# Antibody edits against a ureidoglycine aminohydrolase cupin domain

This site asks an antibody to cover nonpolar side chains and exposed backbone while accommodating the charged residues, mostly acidic, that lie among them. Burying the former can pay, but burying a charge without a partner is costly. The target is an (S)-ureidoglycine aminohydrolase cupin domain-containing protein from Pseudomonadota. All structures and outcomes here are model predictions, untested in the laboratory.

Target: MLPALLNQTAPELQPWGTPEDIGAETLEGPIAVAGLLVLGTPETAISAGYYSATRGRYRVVYPFHEHATVLEGRVTITATATGRSVTYGPGDSWVITRGEELIWSIETDIVRKFYFATTGDL

Starting antibody Fv: VH: QVQLQQSGAELVKPGASVKLSCTPSGFDILLHYMQWVKQRPEQGLEWIGRINAIRRKTKYDPKFQGKATITADTSSNTAYLQLSSLTSEDTAVYYCASSPFGSGGIRGFEYWGQGTTVTVSS VL: DIEMTQSPSSLGVSVGEKVTMSCKSSQNLLSEVTNIYYLAWYQQKPGQSPKLLIYWASTRESGVPDRFTGTGSGTDFTLTISSVKAEDLAVYYCQQSLQLPYTFGAGTKLELK

Backbone model:
């Protein structure tokens, strides 16, 4: 059992670089991203962990299906195909499917999420 | 076990084109930057470019723009390097390499193919 | 482009010796956004493809023996092999990935005396 609690101090995250270092594209930066895997590796089809990004905007095409919950901060995620935007804060969750092109707009100094991802069918 | 299998050696005439392939096993190319590197005898390593297959985006060293075309076919899990208008300066070993980005940041070129020798003979 | 300068170009050693080789970049490889030094070291044995040894200047890739150590900051980086084995005979390349295009040093060839 690997808990992620809203009212608990998060584990220390490791630097993951820039949005480009995770396969995305910075639109308004600079942005630092960080994370900690608690399940899987960068190569595995299934993974789970923590992720953070600092204030800015970046474009991503999701390489996996993801369920995530925001733990801290606020992010607006826009689907480029439709223009639909949703703003997520602590306790809010999403499902994003593999191949969706999205714009992340980080509205606070940092946003942090707990996520589960897979390249398989859900 | 991760392996990158490259296509066989090529002996070609000046002015021709050649298309090299790189097929990973053990990972999905949509989770990696697929990189191409040139090595001429006694001249070391030159980065040619990379493809982000999920975003359908390529980046090249400007020295290889117009010379090199990098593509990917996700149905066959294969990346390609096409070299056009071949000259004797294109005689080299060409490596594919990969950098995972699906879960975690880029660390370097973690996996390398065995290399493909291209010989351009007048 | 960031130029990468390696020295020496070749180095003769005996088994068991400590070896140090240098890599210098034409500009600082630290990203102040990420606090990462985007510097990697690769080993290429004769007839083989390169193998990643060290990334982010000082972090060993999984499976790389403890005798390989990367150090350095700013523009100056060092690869050290604490006790050379015969299997370490190779060319060693440094590489920056701070900005495109990615660039490699010319290599340091390690050979037995």
């Amino acid at each position: 059992m690997l808990p992620a609690l809203l009212n608990q101090t998060a584990p220390e995250l490791q630097p993951w670089g820039t949005p480009e270092d995770i396969g995305a594209e910075t639109l308004e930066g600079p942005i630092a991203v960080a994370g900690l895997l608690v399940l899987g590796t960068p190569e595995t089809a299934i993974s789970a962990g923590y992720y953070s990004a600092t204030r800015g905007r970046y474009r991503v095409v999701y390489p996996f299906h993801e369920h995530a919950t925001v733990l801290e901060g606020r992010v607006t995620i826009t689907a480029t195909a439709t223009g639909r935007s949703v703003t997520y804060g602590p306790g809010d969750s999403w499902v994003i499917t593999r191949g969706e092109e999205l714009i992340w707009s980080i509205e606070t100094d940092i946003v942090r999420k707990f996520y589960f991802a897979t390249t398989g069918d859900l | 076990q991760v392996q990158l299998q490259q296509s066989g050696a090529e002996l070609v005439k000046p002015g021709a084109s050649v298309k090299l392939s790189c097929t990973p096993s053990g990972f999905d190319i949509l989770l990696h930057y697929m990189q191409w590197v040139k090595q001429r005898p006694e001249q070391g390593l030159e980065w040619i470019g990379r493809i982000n297959a999920i975003r359908r985006k390529t980046k090249y060293d400007p020295k290889f723009q117009g010379k090199a075309t990098i593509t990917a076919d996700t149905s066959s899990n294969t990346a390609y390097l096409q070299l056009s208008s071949l000259t004797s300066e294109d005689t080299a070993v060409y490596y594919c390499a990969s950098s995972p980005f699906g879960s975690g940041g880029i660390r370097g070129f973690e996996y390398w193919g065995q290399g493909t020798t291209v010989t351009v003979s007048s | 482009d960031i130029e990468m300068t390696q020295s020496p170009s070749s180095l003769g050693v005996s088994v068991g010796e400590k070896v140090t080789m240098s890599c210098k970049s034409s500009q600082n490889l630290l990203s102040e956004v990420t606090n990462i030094y985007y510097l990697a070291w690769y080993q290429q044995k004769p007839g083989q493809s390169p193998k990643l040894l060290i990334y982010w200047a000082s972090t060993r890739e999984s499976g790389v023996p403890d005798r390989f150590t990367g150090t350095g900051s700013g523009t100056d980086f060092t690869l050290t092999i604490s006790s050379v084995k015969a299997e370490d005979l190779a060319v060693y390349y440094c590489q920056q990935s701070l900005q495109l295009p990615y660039t490699f040093g010319a290599g340091t060839k390690l050979e037995l005396k």

Numbering is sequential along each chain. H: and L: mark heavy- and light-chain residues, and unprefixed residues belong to the target. Each candidate is built on and compared with the parent, the best design so far.

Initially, the heavy-chain loops meet Glu20 to Glu25, Pro42, Glu43 and the surface around Pro63, while CDR-L1 reaches Pro15, Gly17, Asp21 and Pro30 to Ala32.

## H:G102N, H:G104F, H:G105R and L:I36L

These edits are computed to be strongly unfavorable. In the parent, the CDR-H3 glycines lie lightly against the target around Trp16 and Pro42, and L:Ile36 rests on Pro15. The candidate has no reliable pose. Replacing the glycines may crowd the loop or restrict its backbone, but no single edit can be blamed.

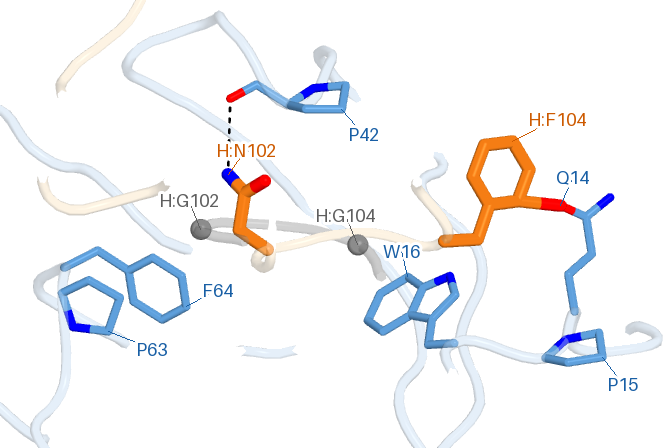
H:G102N and H:G104F near Trp16, Pro42 and Phe64, with old side chains in gray, new ones in orange and target residues in blue. Here and below, any dashes link polar atoms that lie close in one sampled model; a bond that most other predictions lack is treated as absent in the text.

## H:P100I and H:S103I

This pair is also computed to be strongly unfavorable. H:Pro100 originally grazes Pro42 and Glu43, and H:Ser103 sits against Pro42. With both isoleucines, the model cannot place the antibody confidently. Losing the proline's rigidity while adding branched bulk could reshape CDR-H3. The starting design remains the parent.

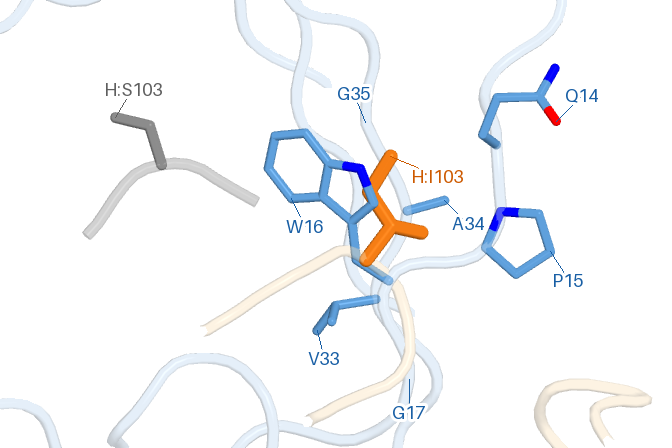
H:S103I, overlaid on the parent's pose, with Gln14 to Gly17 and Val33 to Gly35.

## H:L31A, H:S103R, H:G105L and H:I106Q

The combination is computed to be unfavorable and is dropped. H:Arg103 extends beyond the serine's Pro42 contact, hydrogen bonding to Ser47 and the backbone of Pro42 and Thr44 while touching Phe64. H:Leu105 packs on Trp16, which glycine only skimmed.

Against these gains, H:Ala31 gives up most of the leucine's contact with Pro63 and Thr119, and H:Gln106 touches Asp21 without the isoleucine's backbone hydrogen bond. The new contacts apparently fail to offset the group's costs.

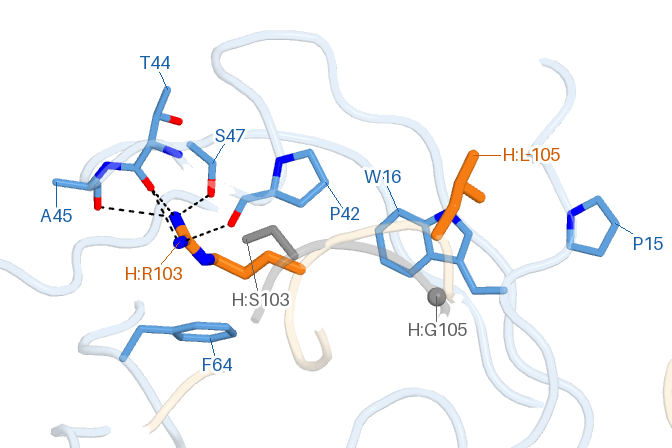
H:S103R and H:G105L with Trp16, Pro42, Thr44, Ser47 and Phe64.

## L:T34V

Alone, L:T34V is computed to be strongly favorable, and it joins the parent. Threonine at this CDR-L1 position lies against Gly17, whereas valine reaches both Gly17 and Ala32. Exchanging a hydroxyl for a methyl preserves the shape and plausibly avoids burying a polar group on a nonpolar patch. H:Val2 and H:Phe27 also gain contact with Glu43, so a wider adjustment of the pose may contribute.

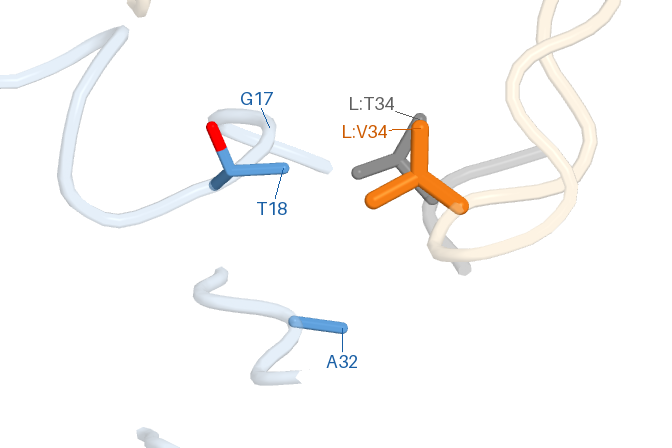
L:T34V beside Gly17, Thr18 and Ala32.

## H:S103G, H:I106T, L:I36V and L:L100P

Together these edits are computed to be favorable, and all are carried forward. H:Gly103 brushes Trp16 and Pro42, as serine does in the parent, and also Leu37. H:Thr106 gives up the isoleucine's packing on Gly17 and Asp21. L:Val36 stays on Pro15, and neither residue at L:100 contacts the target steadily.

Elsewhere, H:Arg107 gains a hydrogen bond to the Trp16 backbone and L:Trp56 reaches Pro15, while L:Val34 leaves Ala32. Smaller side chains may let the loops settle differently, although the benefit belongs only to the set.

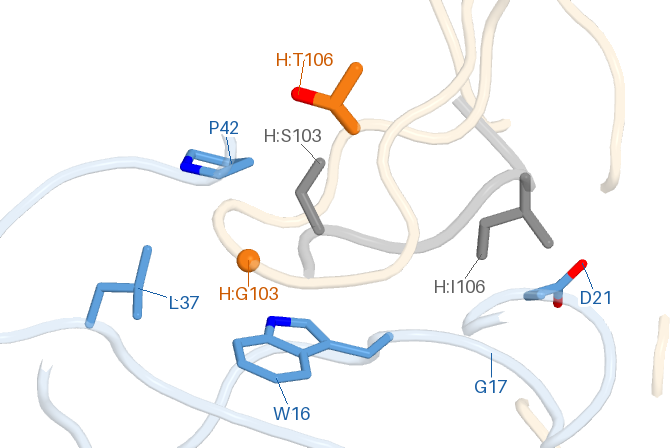
H:S103G and H:I106T with Trp16, Gly17, Asp21, Leu37 and Pro42.

## H:L31A

On its own, H:L31A is computed to be neutral, so the leucine stays. It covers Pro63 and Thr119, whereas alanine only grazes Pro63. H:Phe101 gains contact with Pro63 and H:Asp28 forms a salt bridge with Arg98, while the H:Arg107 hydrogen bond disappears. Neighbors seem able to compensate for the shorter CDR-H1 side chain.

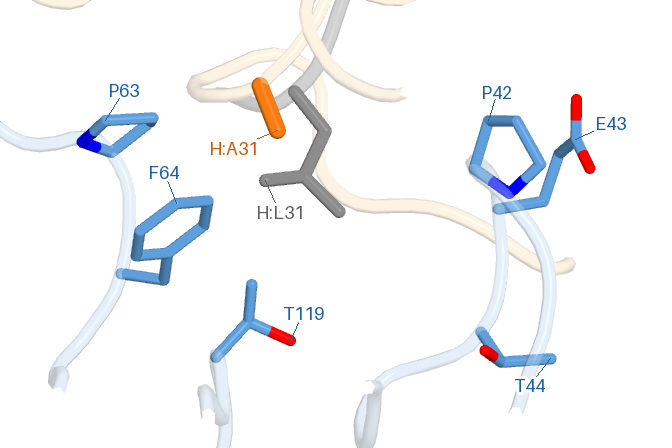
H:L31A with Pro63, Phe64 and Thr119.

## H:L30M

The computed effect of H:L30M is neutral, and it is not kept. Leucine makes only glancing contact with Pro63 and Arg98. The more flexible methionine lies against Arg98, but H:Arg107 loses its bond to Trp16. Closer packing on this charged, probably exposed residue appears to offer little.

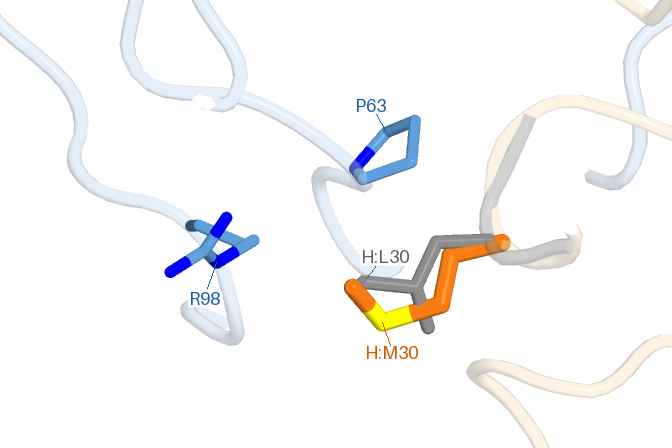
H:L30M beside Pro63 and Arg98.

## H:G103R

This edit is likewise computed to be neutral, leaving the parent unchanged. Where glycine skims the surface, arginine packs on Thr41, Pro42 and Ser47 and hydrogen bonds to Ser47 and the backbone of Thr44 and Ala45. The H:Asp28 salt bridge appears, H:Arg55 packs on Glu25 and H:Thr106 bonds to the Asp21 backbone, while the H:Arg107 bond is lost. The cost of desolvating and immobilizing arginine may cancel these gains.

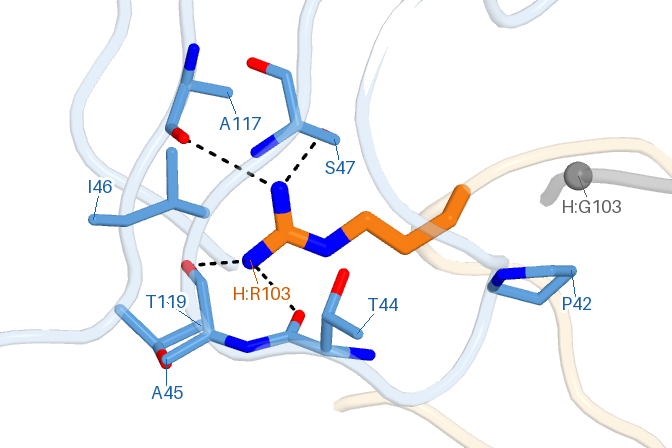
H:G103R, with the parent overlaid on the new pose, near Pro42, Thr44, Ala45 and Ser47.

## H:F27D

Aspartate at H:27 is computed to be unfavorable and is rejected. Both it and the original phenylalanine contact Glu43, but the edit puts a carboxylate beside another, where repulsion is likely. Removing the ring may also loosen CDR-H1. H:Pro100 loses its contact with Pro42, and H:Arg107 its bond to Trp16.

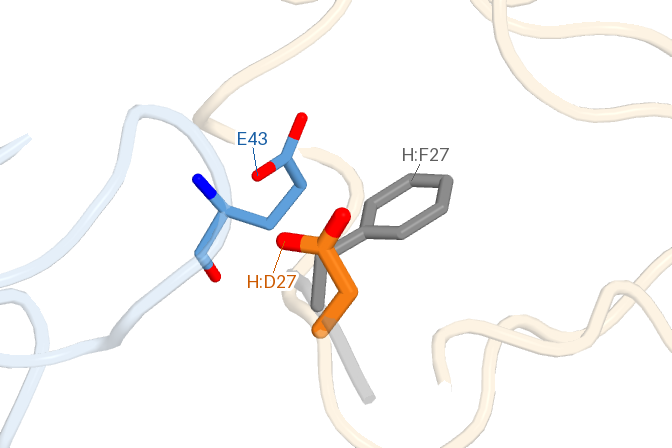
H:F27D next to Glu43.

## H:F27G and H:F101G

The double edit is computed to be strongly unfavorable. It removes the ring of H:Phe27 from Glu43 and that of H:Phe101 from Ile22 and Gly23, and no dependable pose remains. Lost packing and added backbone freedom are both plausible causes, and the parent keeps both rings.

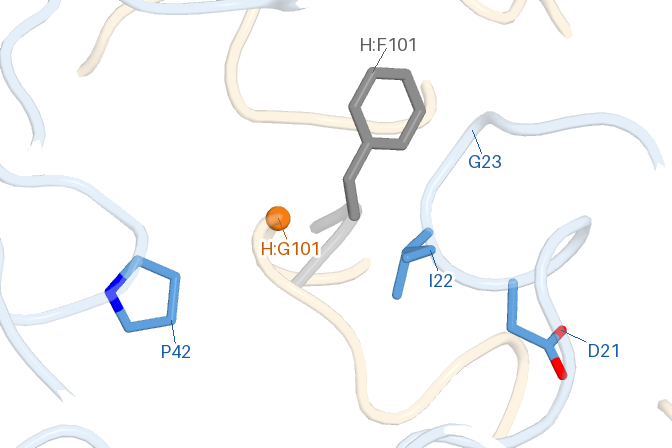
H:F101G with Asp21, Ile22, Gly23 and Pro42.

## H:F27P, H:I54F, H:R55K and L:V33F

This set is computed to be strongly unfavorable and is discarded. In the parent, H:Phe27 meets Glu43, H:Ile54 covers Val61 and Pro63, and L:Val33 fits against Pro30 to Ala32. H:Arg55 pairs with Glu25 and touches Val61, despite the nearby positive charge of Arg59. The candidate's placement is uncertain. The new rings may be too large for surfaces already covered by branched side chains, but the causes cannot be separated.

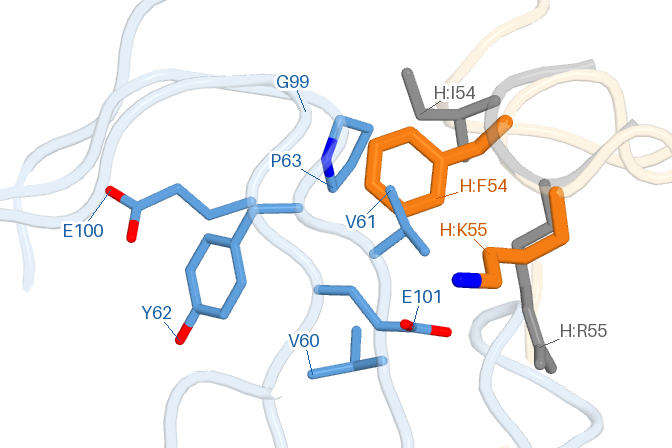
H:R55K and H:I54F, overlaid on the parent's pose, near Val61, Pro63 and Gly99.

## H:Y33L

By itself, H:Y33L is computed to be strongly unfavorable, so tyrosine stays. It hydrogen bonds to the Glu20 backbone and lies against Gly23, while leucine scarcely reaches Glu20. The H:Arg107 bond also goes. This helical stretch probably suits a flat ring carrying a hydrogen-bond donor, and leucine supplies neither feature.

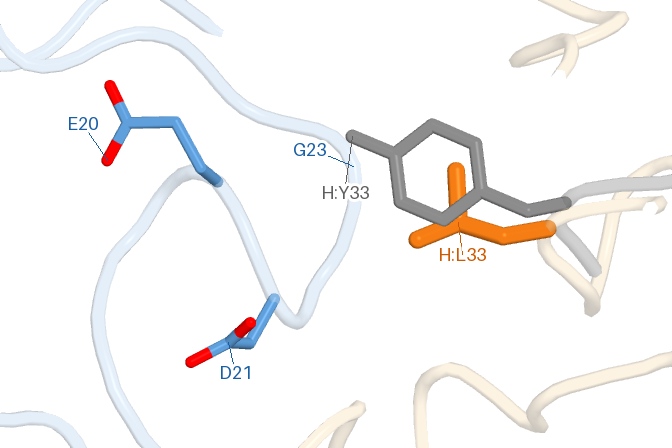
H:Y33L with Glu20, Asp21 and Gly23.

## H:F101W

Enlarging H:Phe101 to tryptophan is computed to be unfavorable and is not adopted. The indole retains the contacts with Ile22 and Gly23 and adds Pro63, while H:Arg107 loses its bond. Neutral candidates lose that bond too, so the contacts do not explain the decline. The larger ring may strain the loop.

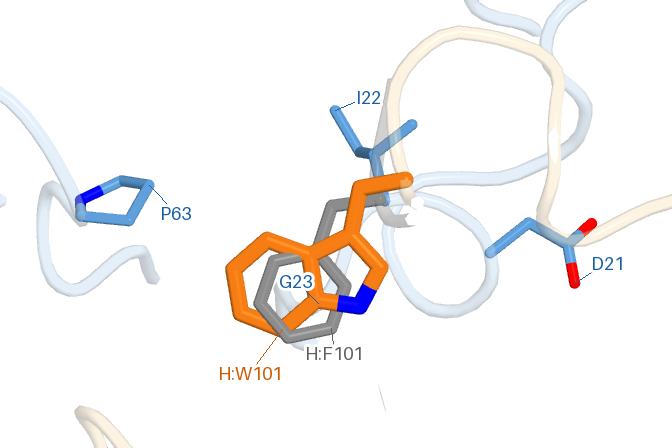
H:F101W with Ile22, Gly23 and Pro63.

## H:R56G and H:G102M

The pair is computed to be favorable and becomes part of the parent. H:56 has no steady target contact before or after. H:Met102 packs on Trp16, Pro42 and Phe64, where glycine only brushed the first two. H:His32 gains contact with Glu43 and H:Tyr33 with Asp21, while H:Leu31 leaves Pro63 and the H:Arg107 bond is lost.

A flexible nonpolar side chain filling this hydrophobic patch is the likeliest explanation, although glycine at H:56 could help by relaxing CDR-H2.

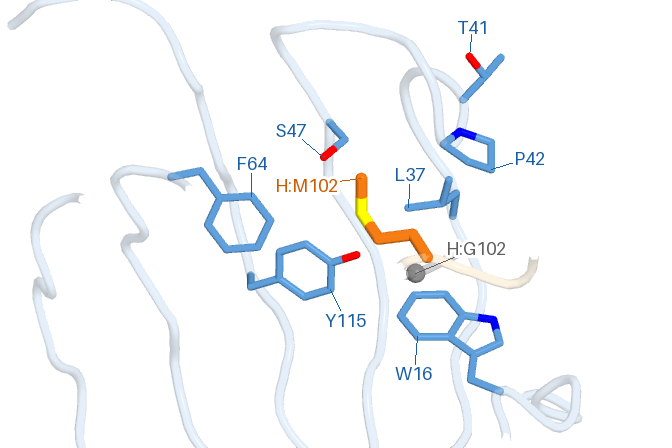
H:G102M with Trp16, Pro42, Phe64 and Tyr115.

## H:I54K, H:F101L, H:G105Y and L:V34P

These edits are computed to be strongly unfavorable and are not retained. In the parent, H:Ile54 covers Val61, Pro63 and Gly99, H:Phe101 meets Ile22 and Gly23, H:Gly105 grazes Asp21, and L:Val34 rests on Gly17. The model finds no convincing pose for the candidate. Charge on a nonpolar patch, a lost ring, added bulk and a constrained CDR-L1 backbone could each contribute.

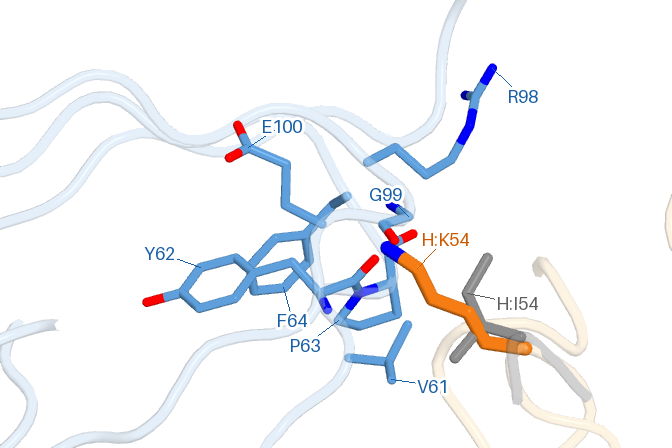
H:I54K, overlaid on the parent's pose, near Val61, Pro63 and Gly99.

## The resulting design

The best design carries H:R56G, H:G102M, H:S103G, H:I106T, L:T34V, L:I36V and L:L100P. It is computed to be far more favorable than the start, with a confidently predicted interface.

Sequence: VH: QVQLQQSGAELVKPGASVKLSCTPSGFDILLHYMQWVKQRPEQGLEWIGRINAIRGKTKYDPKFQGKATITADTSSNTAYLQLSSLTSEDTAVYYCASSPFMGGGTRGFEYWGQGTTVTVSS VL: DIEMTQSPSSLGVSVGEKVTMSCKSSQNLLSEVVNVYYLAWYQQKPGQSPKLLIYWASTRESGVPDRFTGTGSGTDFTLTISSVKAEDLAVYYCQQSLQPPYTFGAGTKLELK

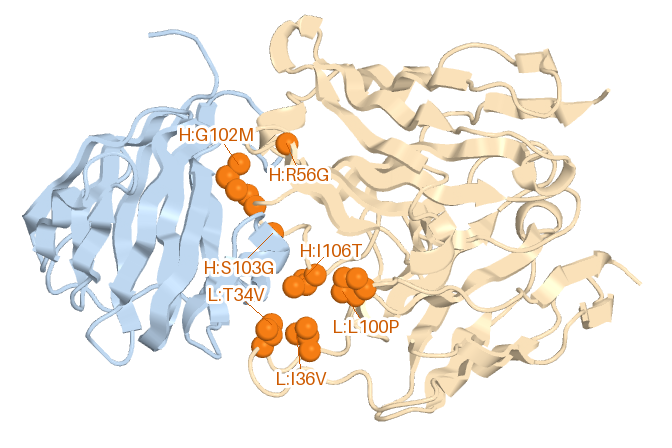
The whole complex, with the target in pale blue, the antibody in pale orange and side chains that differ from the start as orange spheres.

## What the predictions favor

The clearest preferences come from single edits: tyrosine at H:33 to bond to the Glu20 backbone, valine rather than threonine at L:34 over Gly17, phenylalanine rather than tryptophan at H:101 on Ile22 and Gly23, and phenylalanine rather than aspartate at H:27 beside Glu43.

With support only from grouped edits, the predictions favor methionine at H:102 against Trp16, Pro42 and Phe64, and compact branched side chains at H:54 on Val61, L:33 on Pro30 to Ala32, and L:36 on Pro15. The modelled interface also pairs acidic residues with donors, though none is tested alone: H:Arg55 and H:Lys57 with Glu25, L:Tyr38 with Asp21, and H:Tyr111 with Glu43. H:Asn52 bonds to the Gly23 backbone.

H:30, H:31 and H:103 tolerate the single substitutions tried, without benefit. The predictions argue against adding negative charge beside Glu43, removing interface aromatic rings, or enlarging several CDR-H3 residues at once. Additional contacts alone do not make a design more favorable at this site.